Scientist: What is the target?

Colleague: A (2Fe-2S) ferredoxin domain-containing protein from Anaerotruncus, possibly just one domain of it.

Scientist: Its sequence is: MKVLICIGSACHVNGSYRVRERFAELVRQNHLEDRVQLGSSICLGHCDQGVSIQVDGRLITGVTPENAESVFENHILKEAG

The starting antibody Fv is: VH: DVQLQESGPSLVKPSQTLSLTCSVTGDSISSNYWSWIRKFPGNRLEYMGYVSYNGYTEYNPSLKSRISITRDTSKNQYYLDLNSVTTEDTATYYCANGDLQYWGQGTLVTVSA VL: DIVLTQSPATLSVTPGNSVSLSCRASQSIFSDLHWYQQKSHESPRLLIKFASERLSGIPSRFSGSGSGTDFTLSINSVETEDFGMYFCQQSDPPIFTFGGGTKLEIK

The two are predicted to dock like this:
């Protein structure tokens, strides 16, 4: 499973680095290092409403540091696990 | 297919501004990120910066005081201005899309008196 | 900020043999590492994105591996058309950087 977090300047203002760090912690805590690969991208057109991410190419918008754990559980943990 | 083409002068005098144009076909510049990269003699590549779909820019800190990347969506073009050039700015200049998959052919710019 | 160190600087190989090119990052970049080929008088050509994803149209003899700080581009059974420069590039913030390149040449 490949998870790409938008790191463009608009997403940076919305906390993209904090989202990526939280996902890295959650991958480690759930022992998913072998199954989830974190990476970064420059996102197209959806960073004004929060951080955009892609999970195996599927776009998810509106991610924040505050909802990152819920997003991880619903879209990454359940599908990886 | 996305195609990019650089244009501008091949010779610039020291202390002048290097100005280049990238013409884009096959995609709208308002829907993507657009980059400038240069290759020095000796095969060293340097990422210079980008302009985003909404006009926001990020620049390499080493160039931040001298560089400007702008765009004209009506012409589907974006631009590089590099101020106060020296002979060390002699390089082949490339335009490319944001993920650096599609590149222009490159244009050699020589900075010489 | 993020330094990519490519090794070796030059790699001489007889066509038909296999080679591995190394790219090492000065800090973890997760899988944000991309590989390019550049032949004389051509623009860089993206081969591998995100460490291991080969682009459409790239021959299967090219493969990439690694994560974190250590990355490898492998070319199985090198062909004469493969000679040229190879660059790694990272896409982790704040800005993209390139490695110094590996020249692949005929032995």
């Amino acid at each position: 499973m490949k998870v790409l977090i938008c790191i463009g300047s608009a997403c940076h203002v919305n906390g993209s680095y904090r989202v990526r760090e939280r996902f890295a912690e959650l991958v480690r805590q759930n022992h998913l290092e072998d199954r989830v690969q974190l990476g970064s991208s420059i996102c197209l057109g959806h960073c004004d409403q929060g951080v955009s991410i892609q999970v195996d190419g599927r776009l998810i918008t509106g991610v924040t540091p505050e909802n990152a754990e819920s997003v991880f559980e619903n879209h990454i943990l359940k599908e990886a696990g | 297919d996305v195609q990019l083409q650089e244009s501008g002068p091949s010779l610039v005098k020291p202390s002048q501004t290097l100005s280049l144009t990238c013409s884009v076909t096959g995609d709208s510049i308002s829907s993507n990120y657009w980059s400038w990269i240069r290759k020095f003699p000796g095969n060293r590549l340097e990422y210079m910066g980008y302009v985003s779909y909404n006009g926001y820019t990020e620049y390499n800190p080493s160039l931040k005081s001298r560089i400007s990347i702008t765009r004209d969506t009506s012409k589907n073009q974006y631009y590089l201005d590099l101020n106060s050039v020296t002979t060390e700015d002699t390089a082949t200049y490339y335009c490319a899309n944001g993920d650096l998959q599609y590149w222009g052919q490159g244009t050699l710019v020589t900075v010489s008196a | 900020d993020i330094v990519l160190t490519q090794s070796p600087a030059t790699l001489s190989v007889t066509p038909g043999n296999s080679v591995s090119l190394s790219c090492r990052a000065s800090q973890s970049i997760f899988s944000d590492l991309h590989w390019y080929q550049q032949k004389s008088h051509e623009s860089p050509r993206l081969l591998i994105k995100f460490a291991s994803e080969r682009l459409s149209g790239i021959p299967s003899r090219f493969s990439g591996s690694g994560s974190g700080t250590d990355f490898t581009l492998s070319i199985n059974s090198v062909e004469t058309e493969d000679f040229g420069m190879y660059f790694c590039q990272q896409s982790d913030p704040p800005i993209f950087t390139f490695g110094g390149g590996t020249k692949l040449e005929i032995k």

Where is the site?

Colleague: It spans strand residues, including Lys2, Leu4, Ile7 and Gln37 to Ile42, helical Tyr17 and Arg20, and nearby loops. H: and L: mark the antibody's heavy and light chains, each numbered sequentially; unprefixed residues are the target's. All structures and binding outcomes here are computed, with no measurements behind them. The starting design, our first template, has no reliable pose.

Scientist: Tell me plainly whether aspartate in place of L:Pro93, in CDR-L3, helps or harms binding.

Colleague: It harms predicted binding. Neither version docks convincingly, so contacts cannot say why. The proline stays.

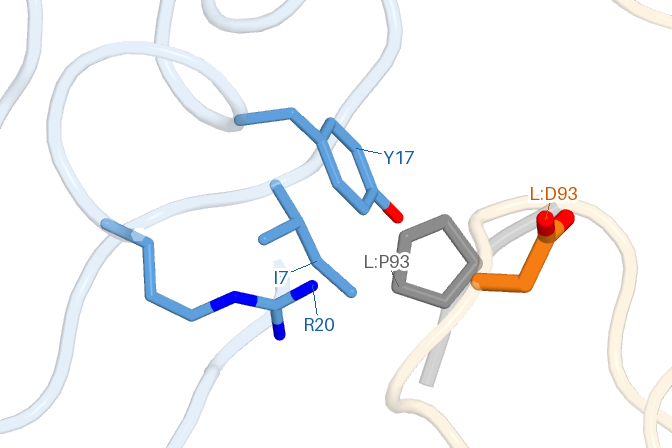
Aspartate in place of L:Pro93 near Ile7, Tyr17 and Arg20, with the old side chain gray, the new one orange and target residues blue. These views use one predicted model apiece and draw its polar contacts as dashes; only those that persist from model to model count as bonds in the text.

Scientist: Does tryptophan in place of L:Phe50, in CDR-L2, strengthen the hold?

Colleague: Yes, predicted binding strengthens, and a credible pose appears. L:Trp50 rests against Lys2 and Leu4, hydrogen-bonding to Lys2 through its backbone and to the Ser40 backbone through its side chain. The indole offers a broader face and an NH donor that phenylalanine lacks, probably anchoring it on these strands. This becomes the template.

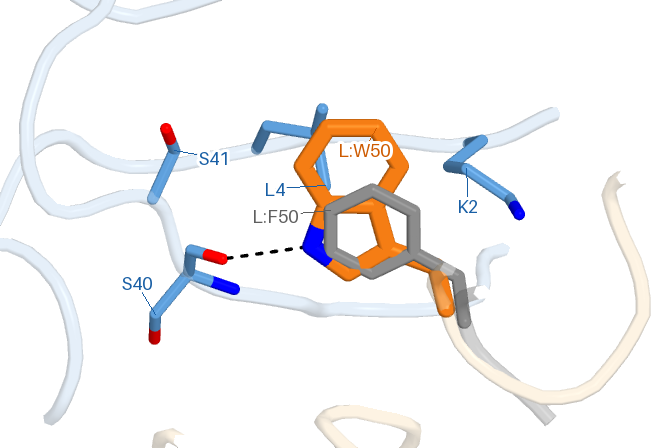
Tryptophan in place of L:Phe50, with Lys2, Leu4, Ser40 and Ser41.

Scientist: Assess whether valine in place of H:Tyr53, with glutamine in place of L:Ser52, damages binding.

Colleague: It doesn't; modelled binding is stable. In CDR-H2, valine loses the tyrosine's contact with Ala10, while H:Tyr50 lets go of Ser9 and Ile42, and H:Tyr56 of Ala10. The glutamine grazes Gln37, where serine made no lasting contact. Neither replacement is kept.

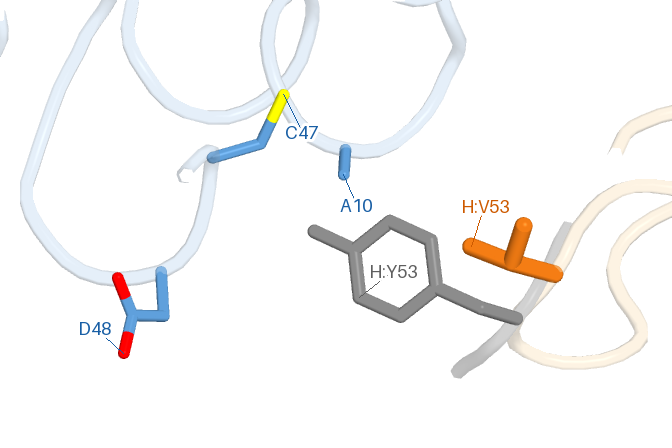
Valine in place of H:Tyr53, with Ala10, Cys47 and Asp48.

Scientist: Is asparagine in place of L:Asp92, in CDR-L3, likely to make the binder stickier?

Colleague: No, predicted affinity is about unchanged. A salt bridge with Arg20 becomes a hydrogen bond, suggesting that a neutral polar partner suffices here. The template keeps aspartate.

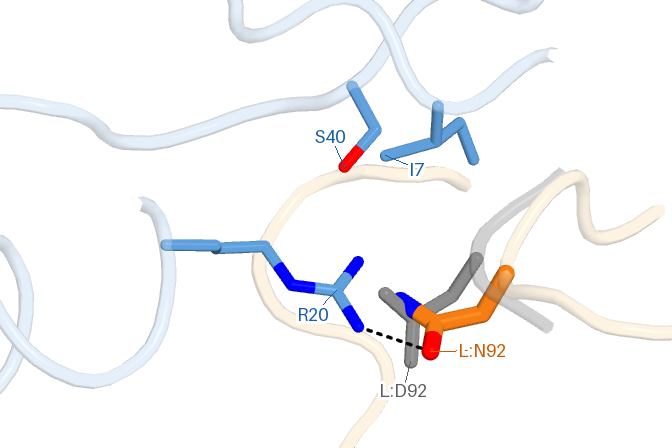
Asparagine in place of L:Asp92, with Ile7, Arg20 and Ser40.

Scientist: Does threonine in place of H:Asp99, in CDR-H3, help or harm?

Colleague: Neither, really, in the predictions. Aspartate hydrogen-bonds to Ser41 and the Ile42 backbone, whereas threonine only brushes them. L:Trp50 gains contact with Ser41, perhaps compensating. The aspartate remains.

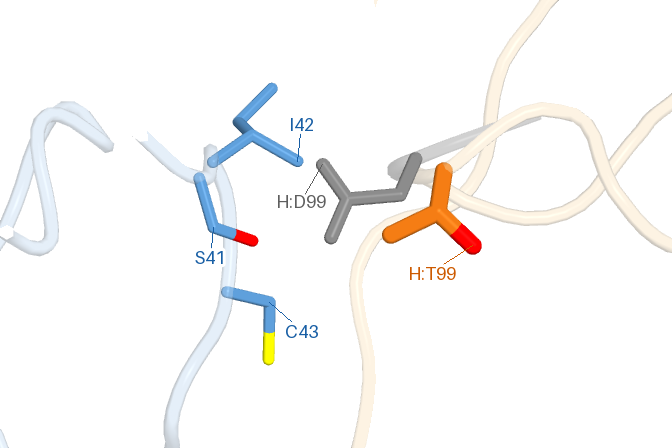
Threonine in place of H:Asp99, with Ser41, Ile42 and Cys43.

Scientist: Does isoleucine in place of H:Tyr53 tighten the grip?

Colleague: No, computed binding stays roughly where it was. Like valine, isoleucine loses Ala10, and H:Tyr50 drops a hydrogen bond to Ser9. Those contacts seem to matter little in this template, which stands.

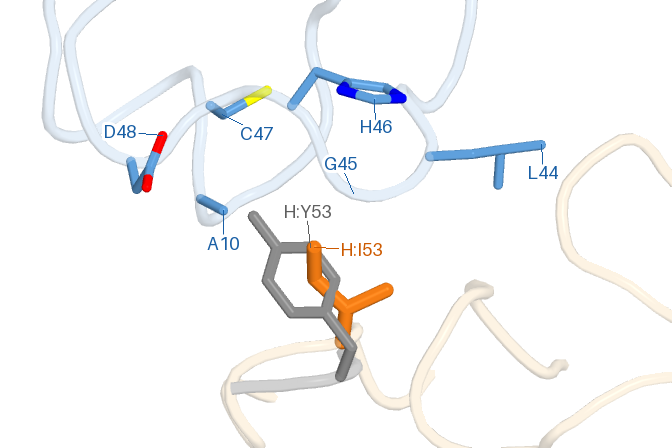
Isoleucine in place of H:Tyr53, with Ala10 and Leu44 to Asp48.

Scientist: Take arginine in place of H:Ser31, leucine in place of L:Phe30, and asparagine in place of both L:Ser52 and L:Ser91. Does this variant damage binding?

Colleague: It doesn't; predicted binding improves, and all four enter the template. L:Asn91 hydrogen-bonds to the Ser40 backbone, where serine only skimmed Ile7 and Ser40. In CDR-L1, L:Leu30 keeps the phenylalanine's contacts with Arg20 and Leu38 but gives up Ala24. L:Asn52 lightly meets Lys2 and Gln37. H:Arg31, like the serine, finds no steady partner, though neighboring H:Asn32 now lies against Cys43. The new hydrogen bond may contribute, but no single replacement can take the credit.

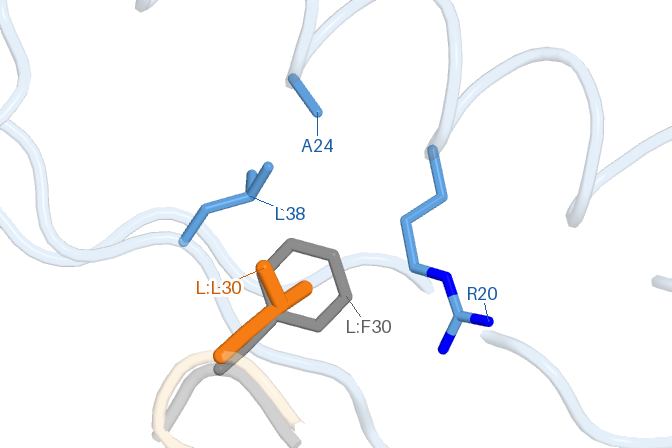
Leucine in place of L:Phe30, with Arg20, Ala24 and Leu38.

Scientist: Are phenylalanine in place of L:Trp50 and serine in place of L:Asn52 likely to make it stickier?

Colleague: No, it is predicted to be far less sticky. Phenylalanine still touches Leu4, but the tryptophan's hydrogen bonds, here to Gln37 and the Ser40 backbone, vanish. Serine loses the asparagine's faint contacts. Given its earlier effect alone, the tryptophan is probably the larger loss. Both reversions are dropped.

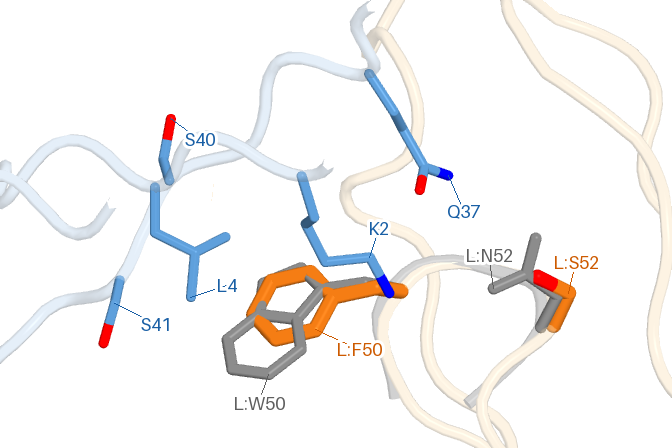
Phenylalanine in place of L:Trp50 and serine in place of L:Asn52, with Lys2, Leu4, Gln37, Ser40 and Ser41.

Scientist: Consider glycine in place of H:Tyr56, threonine in place of H:Asp99, glutamine in place of L:Leu30 and phenylalanine in place of L:Trp50. Help or harm?

Colleague: Great harm to predicted binding, with no trustworthy pose left. In the template, H:Tyr56 covers Ser9, Ala10 and Val13, H:Asp99 grazes Ile42, L:Leu30 leans on Arg20 and Leu38, and L:Trp50 grips the strands. Losing the indole is a likely cause, though the effects cannot be separated. None is kept.

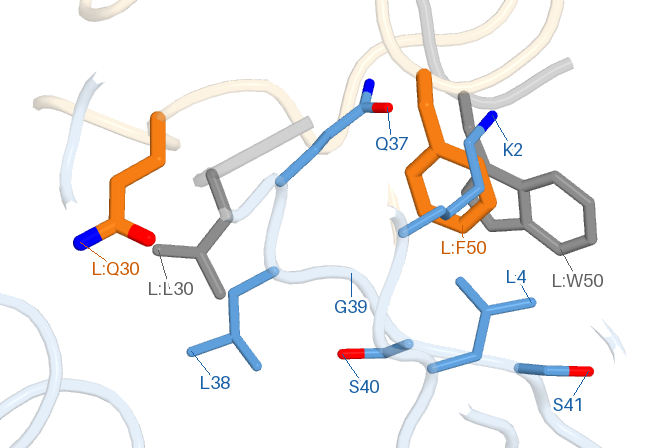
Phenylalanine in place of L:Trp50 and glutamine in place of L:Leu30, laid onto the earlier pose, with Lys2, Leu4 and Gln37 to Ser41.

Scientist: Does glutamate in place of L:Leu30 strengthen binding?

Colleague: No, modelled binding gets weaker. Glutamate forms no salt bridge with Arg20; it loses that contact and scarcely reaches Leu38. Leucine and phenylalanine both nestle against these residues, so the spot apparently favors nonpolar bulk over complementary charge. Leucine stays.

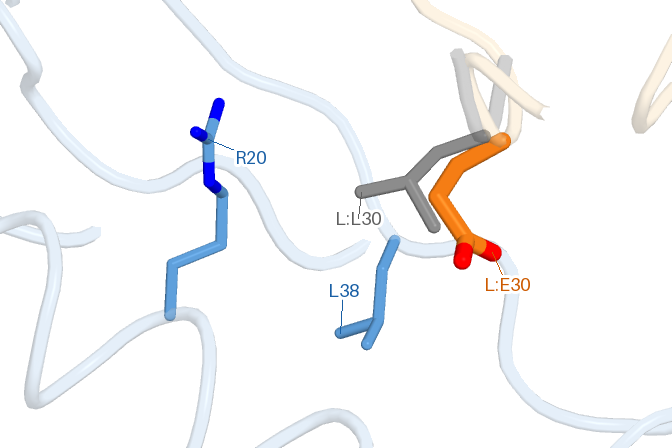
Glutamate in place of L:Leu30, with Arg20 and Leu38.

Scientist: Assess whether histidine in place of H:Tyr33, with phenylalanine in place of L:Trp50, damages binding.

Colleague: It does; predicted binding suffers badly and the pose becomes unreliable. In CDR-H1, the template's H:Tyr33 sits against Gly8, Ile42 and Cys43 and hydrogen-bonds to the backbones of Ser9 and Ala10. With the L:Trp50 anchor also removed, histidine's share is unknown. The template is unchanged.

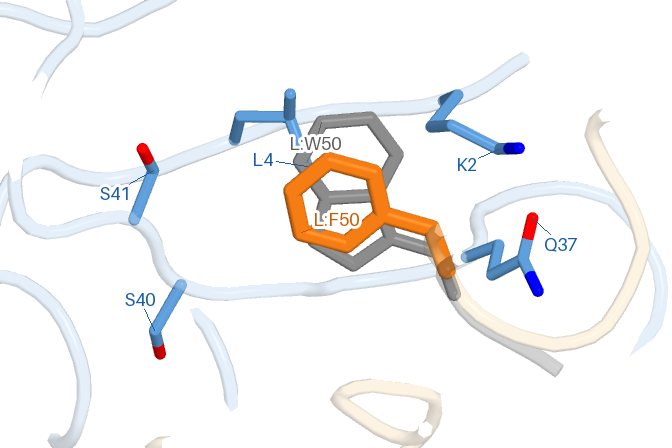
Phenylalanine in place of L:Trp50, with Lys2, Leu4, Gln37, Ser40 and Ser41.

Scientist: Is isoleucine in place of H:Tyr56, in CDR-H2, likely to add stickiness?

Colleague: No, the expected affinity is much the same. Isoleucine keeps Ser9 but loses Ala10 and Val13, and H:Asn32 leaves Cys43. The ring appears dispensable, though tyrosine stays in the template.

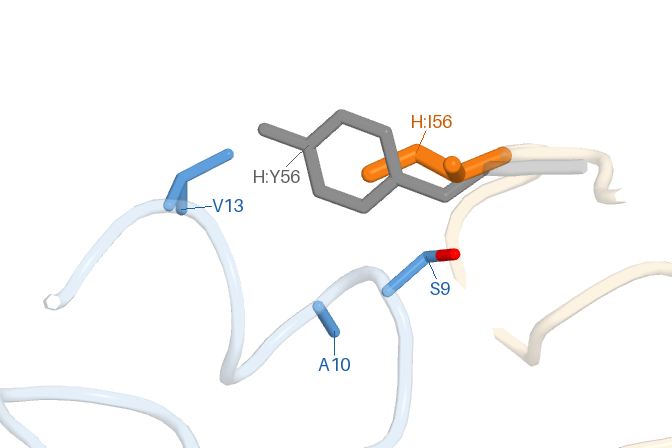
Isoleucine in place of H:Tyr56, with Ser9, Ala10 and Val13.

Scientist: Plainly, does arginine in place of H:Tyr33 help or harm?

Colleague: It harms computed binding and is discarded. Arginine retains Ile42 and hydrogen-bonds to the Ile7 backbone, but loses the tyrosine's contacts with Gly8, Ser9, Ala10 and Cys43. H:Asn32 also slips off Cys43, and H:Tyr50 off Ile42. A flexible, charged chain probably fills this space less well than a broad ring.

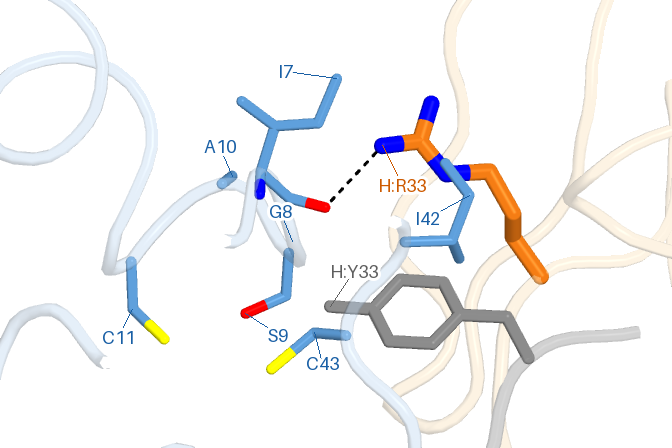
Arginine in place of H:Tyr33, with Ile7 to Cys11, Ile42 and Cys43.

Scientist: Does glutamate in place of L:Pro93 strengthen the hold?

Colleague: Yes, predicted binding strengthens, making this the template. Proline lies against Ile7 and Tyr17, while glutamate only skims Tyr17, so direct contacts don't explain it. Elsewhere, H:Asp99 regains its hydrogen bonds to Ser41 and the Ile42 backbone, and the L:Asp92 backbone bonds to Arg20. The loop may settle differently. Since aspartate fared worse in the starting design, the benefit may depend on side-chain length or the surrounding replacements.

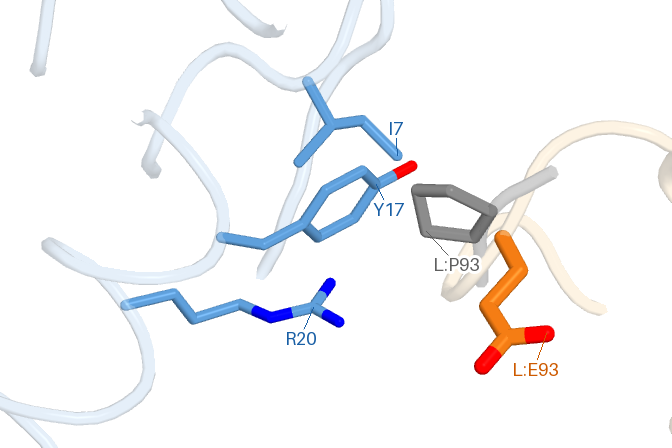
Glutamate in place of L:Pro93, with Ile7, Tyr17 and Arg20.

Scientist: Do tryptophan in place of H:Tyr33 and valine in place of H:Tyr56 damage binding?

Colleague: They don't; modelled binding improves, and both are kept. Tryptophan retains Gly8 and Ile42, adds Ile7, and hydrogen-bonds to the backbone of Cys43 instead of those of Ser9 and Ala10. Valine only grazes Ser9, where tyrosine rested. H:Tyr53 now lies along Cys43, Leu44 and Gly45, although H:Tyr50 leaves Ile42 and H:Asp99 loses its hydrogen bonds. The larger ring plausibly suits this hydrophobic patch, but neither replacement is tested alone.

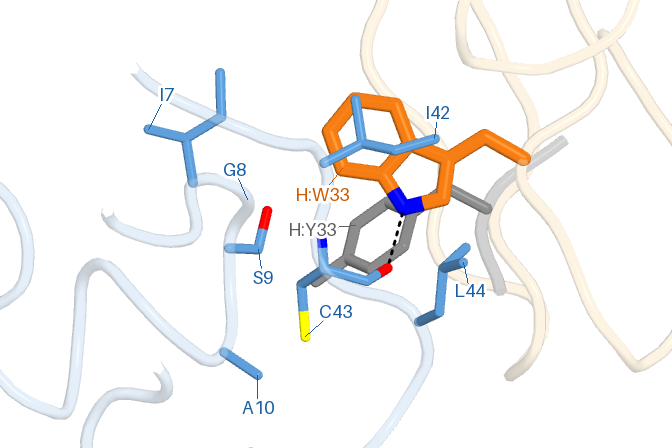
Tryptophan in place of H:Tyr33, with Ile7 to Ala10 and Ile42 to Leu44.

Scientist: Which design is best overall?

Colleague: That last variant, with a confident modelled interface and far better predicted binding than the start: VH: DVQLQESGPSLVKPSQTLSLTCSVTGDSISRNWWSWIRKFPGNRLEYMGYVSYNGVTEYNPSLKSRISITRDTSKNQYYLDLNSVTTEDTATYYCANGDLQYWGQGTLVTVSA VL: DIVLTQSPATLSVTPGNSVSLSCRASQSILSDLHWYQQKSHESPRLLIKWANERLSGIPSRFSGSGSGTDFTLSINSVETEDFGMYFCQQNDEPIFTFGGGTKLEIK

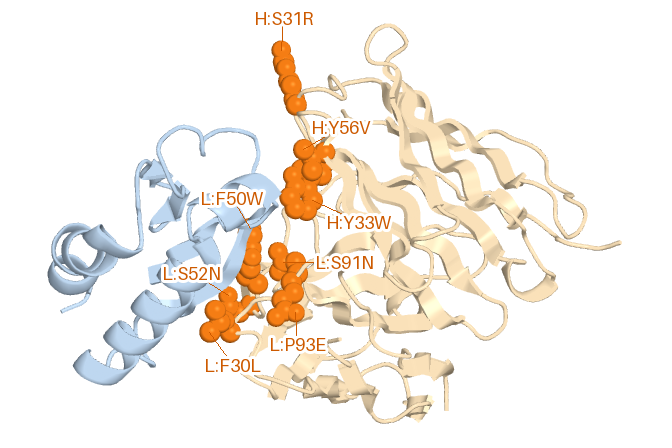
The final complex, with the target pale blue, the binder pale orange and side chains that differ from the start as orange spheres.

Scientist: What does this target want from a binder?

Colleague: Most clearly, the predictions favor L:Trp50, covering Lys2 and Leu4 while bonding to the Ser40 backbone. They also favor a large aromatic such as H:Trp33 against Ile7, Gly8 and Ile42, and nonpolar L:Leu30 against Arg20 and Leu38.

Polar partners complete the modelled interface. L:Asn91 and L:Asp32 bond to Ser40, L:Ser31 to Gln37 and the Leu38 backbone, and salt bridges join L:Asp32 and L:Asp92 to Arg20 and L:Glu53 to Lys2. Of these binder residues, L:Ser31, L:Asp32 and L:Glu53 are never varied. L:Glu93 is favored over proline in the later template, seemingly indirectly. H:56, H:99 and L:92 tolerate some substitution, as does H:53 before it meets the Cys43 loop.

The predictions argue against phenylalanine at L:50, glutamate at L:30, arginine at H:33 and, at least in the starting design, aspartate at L:93.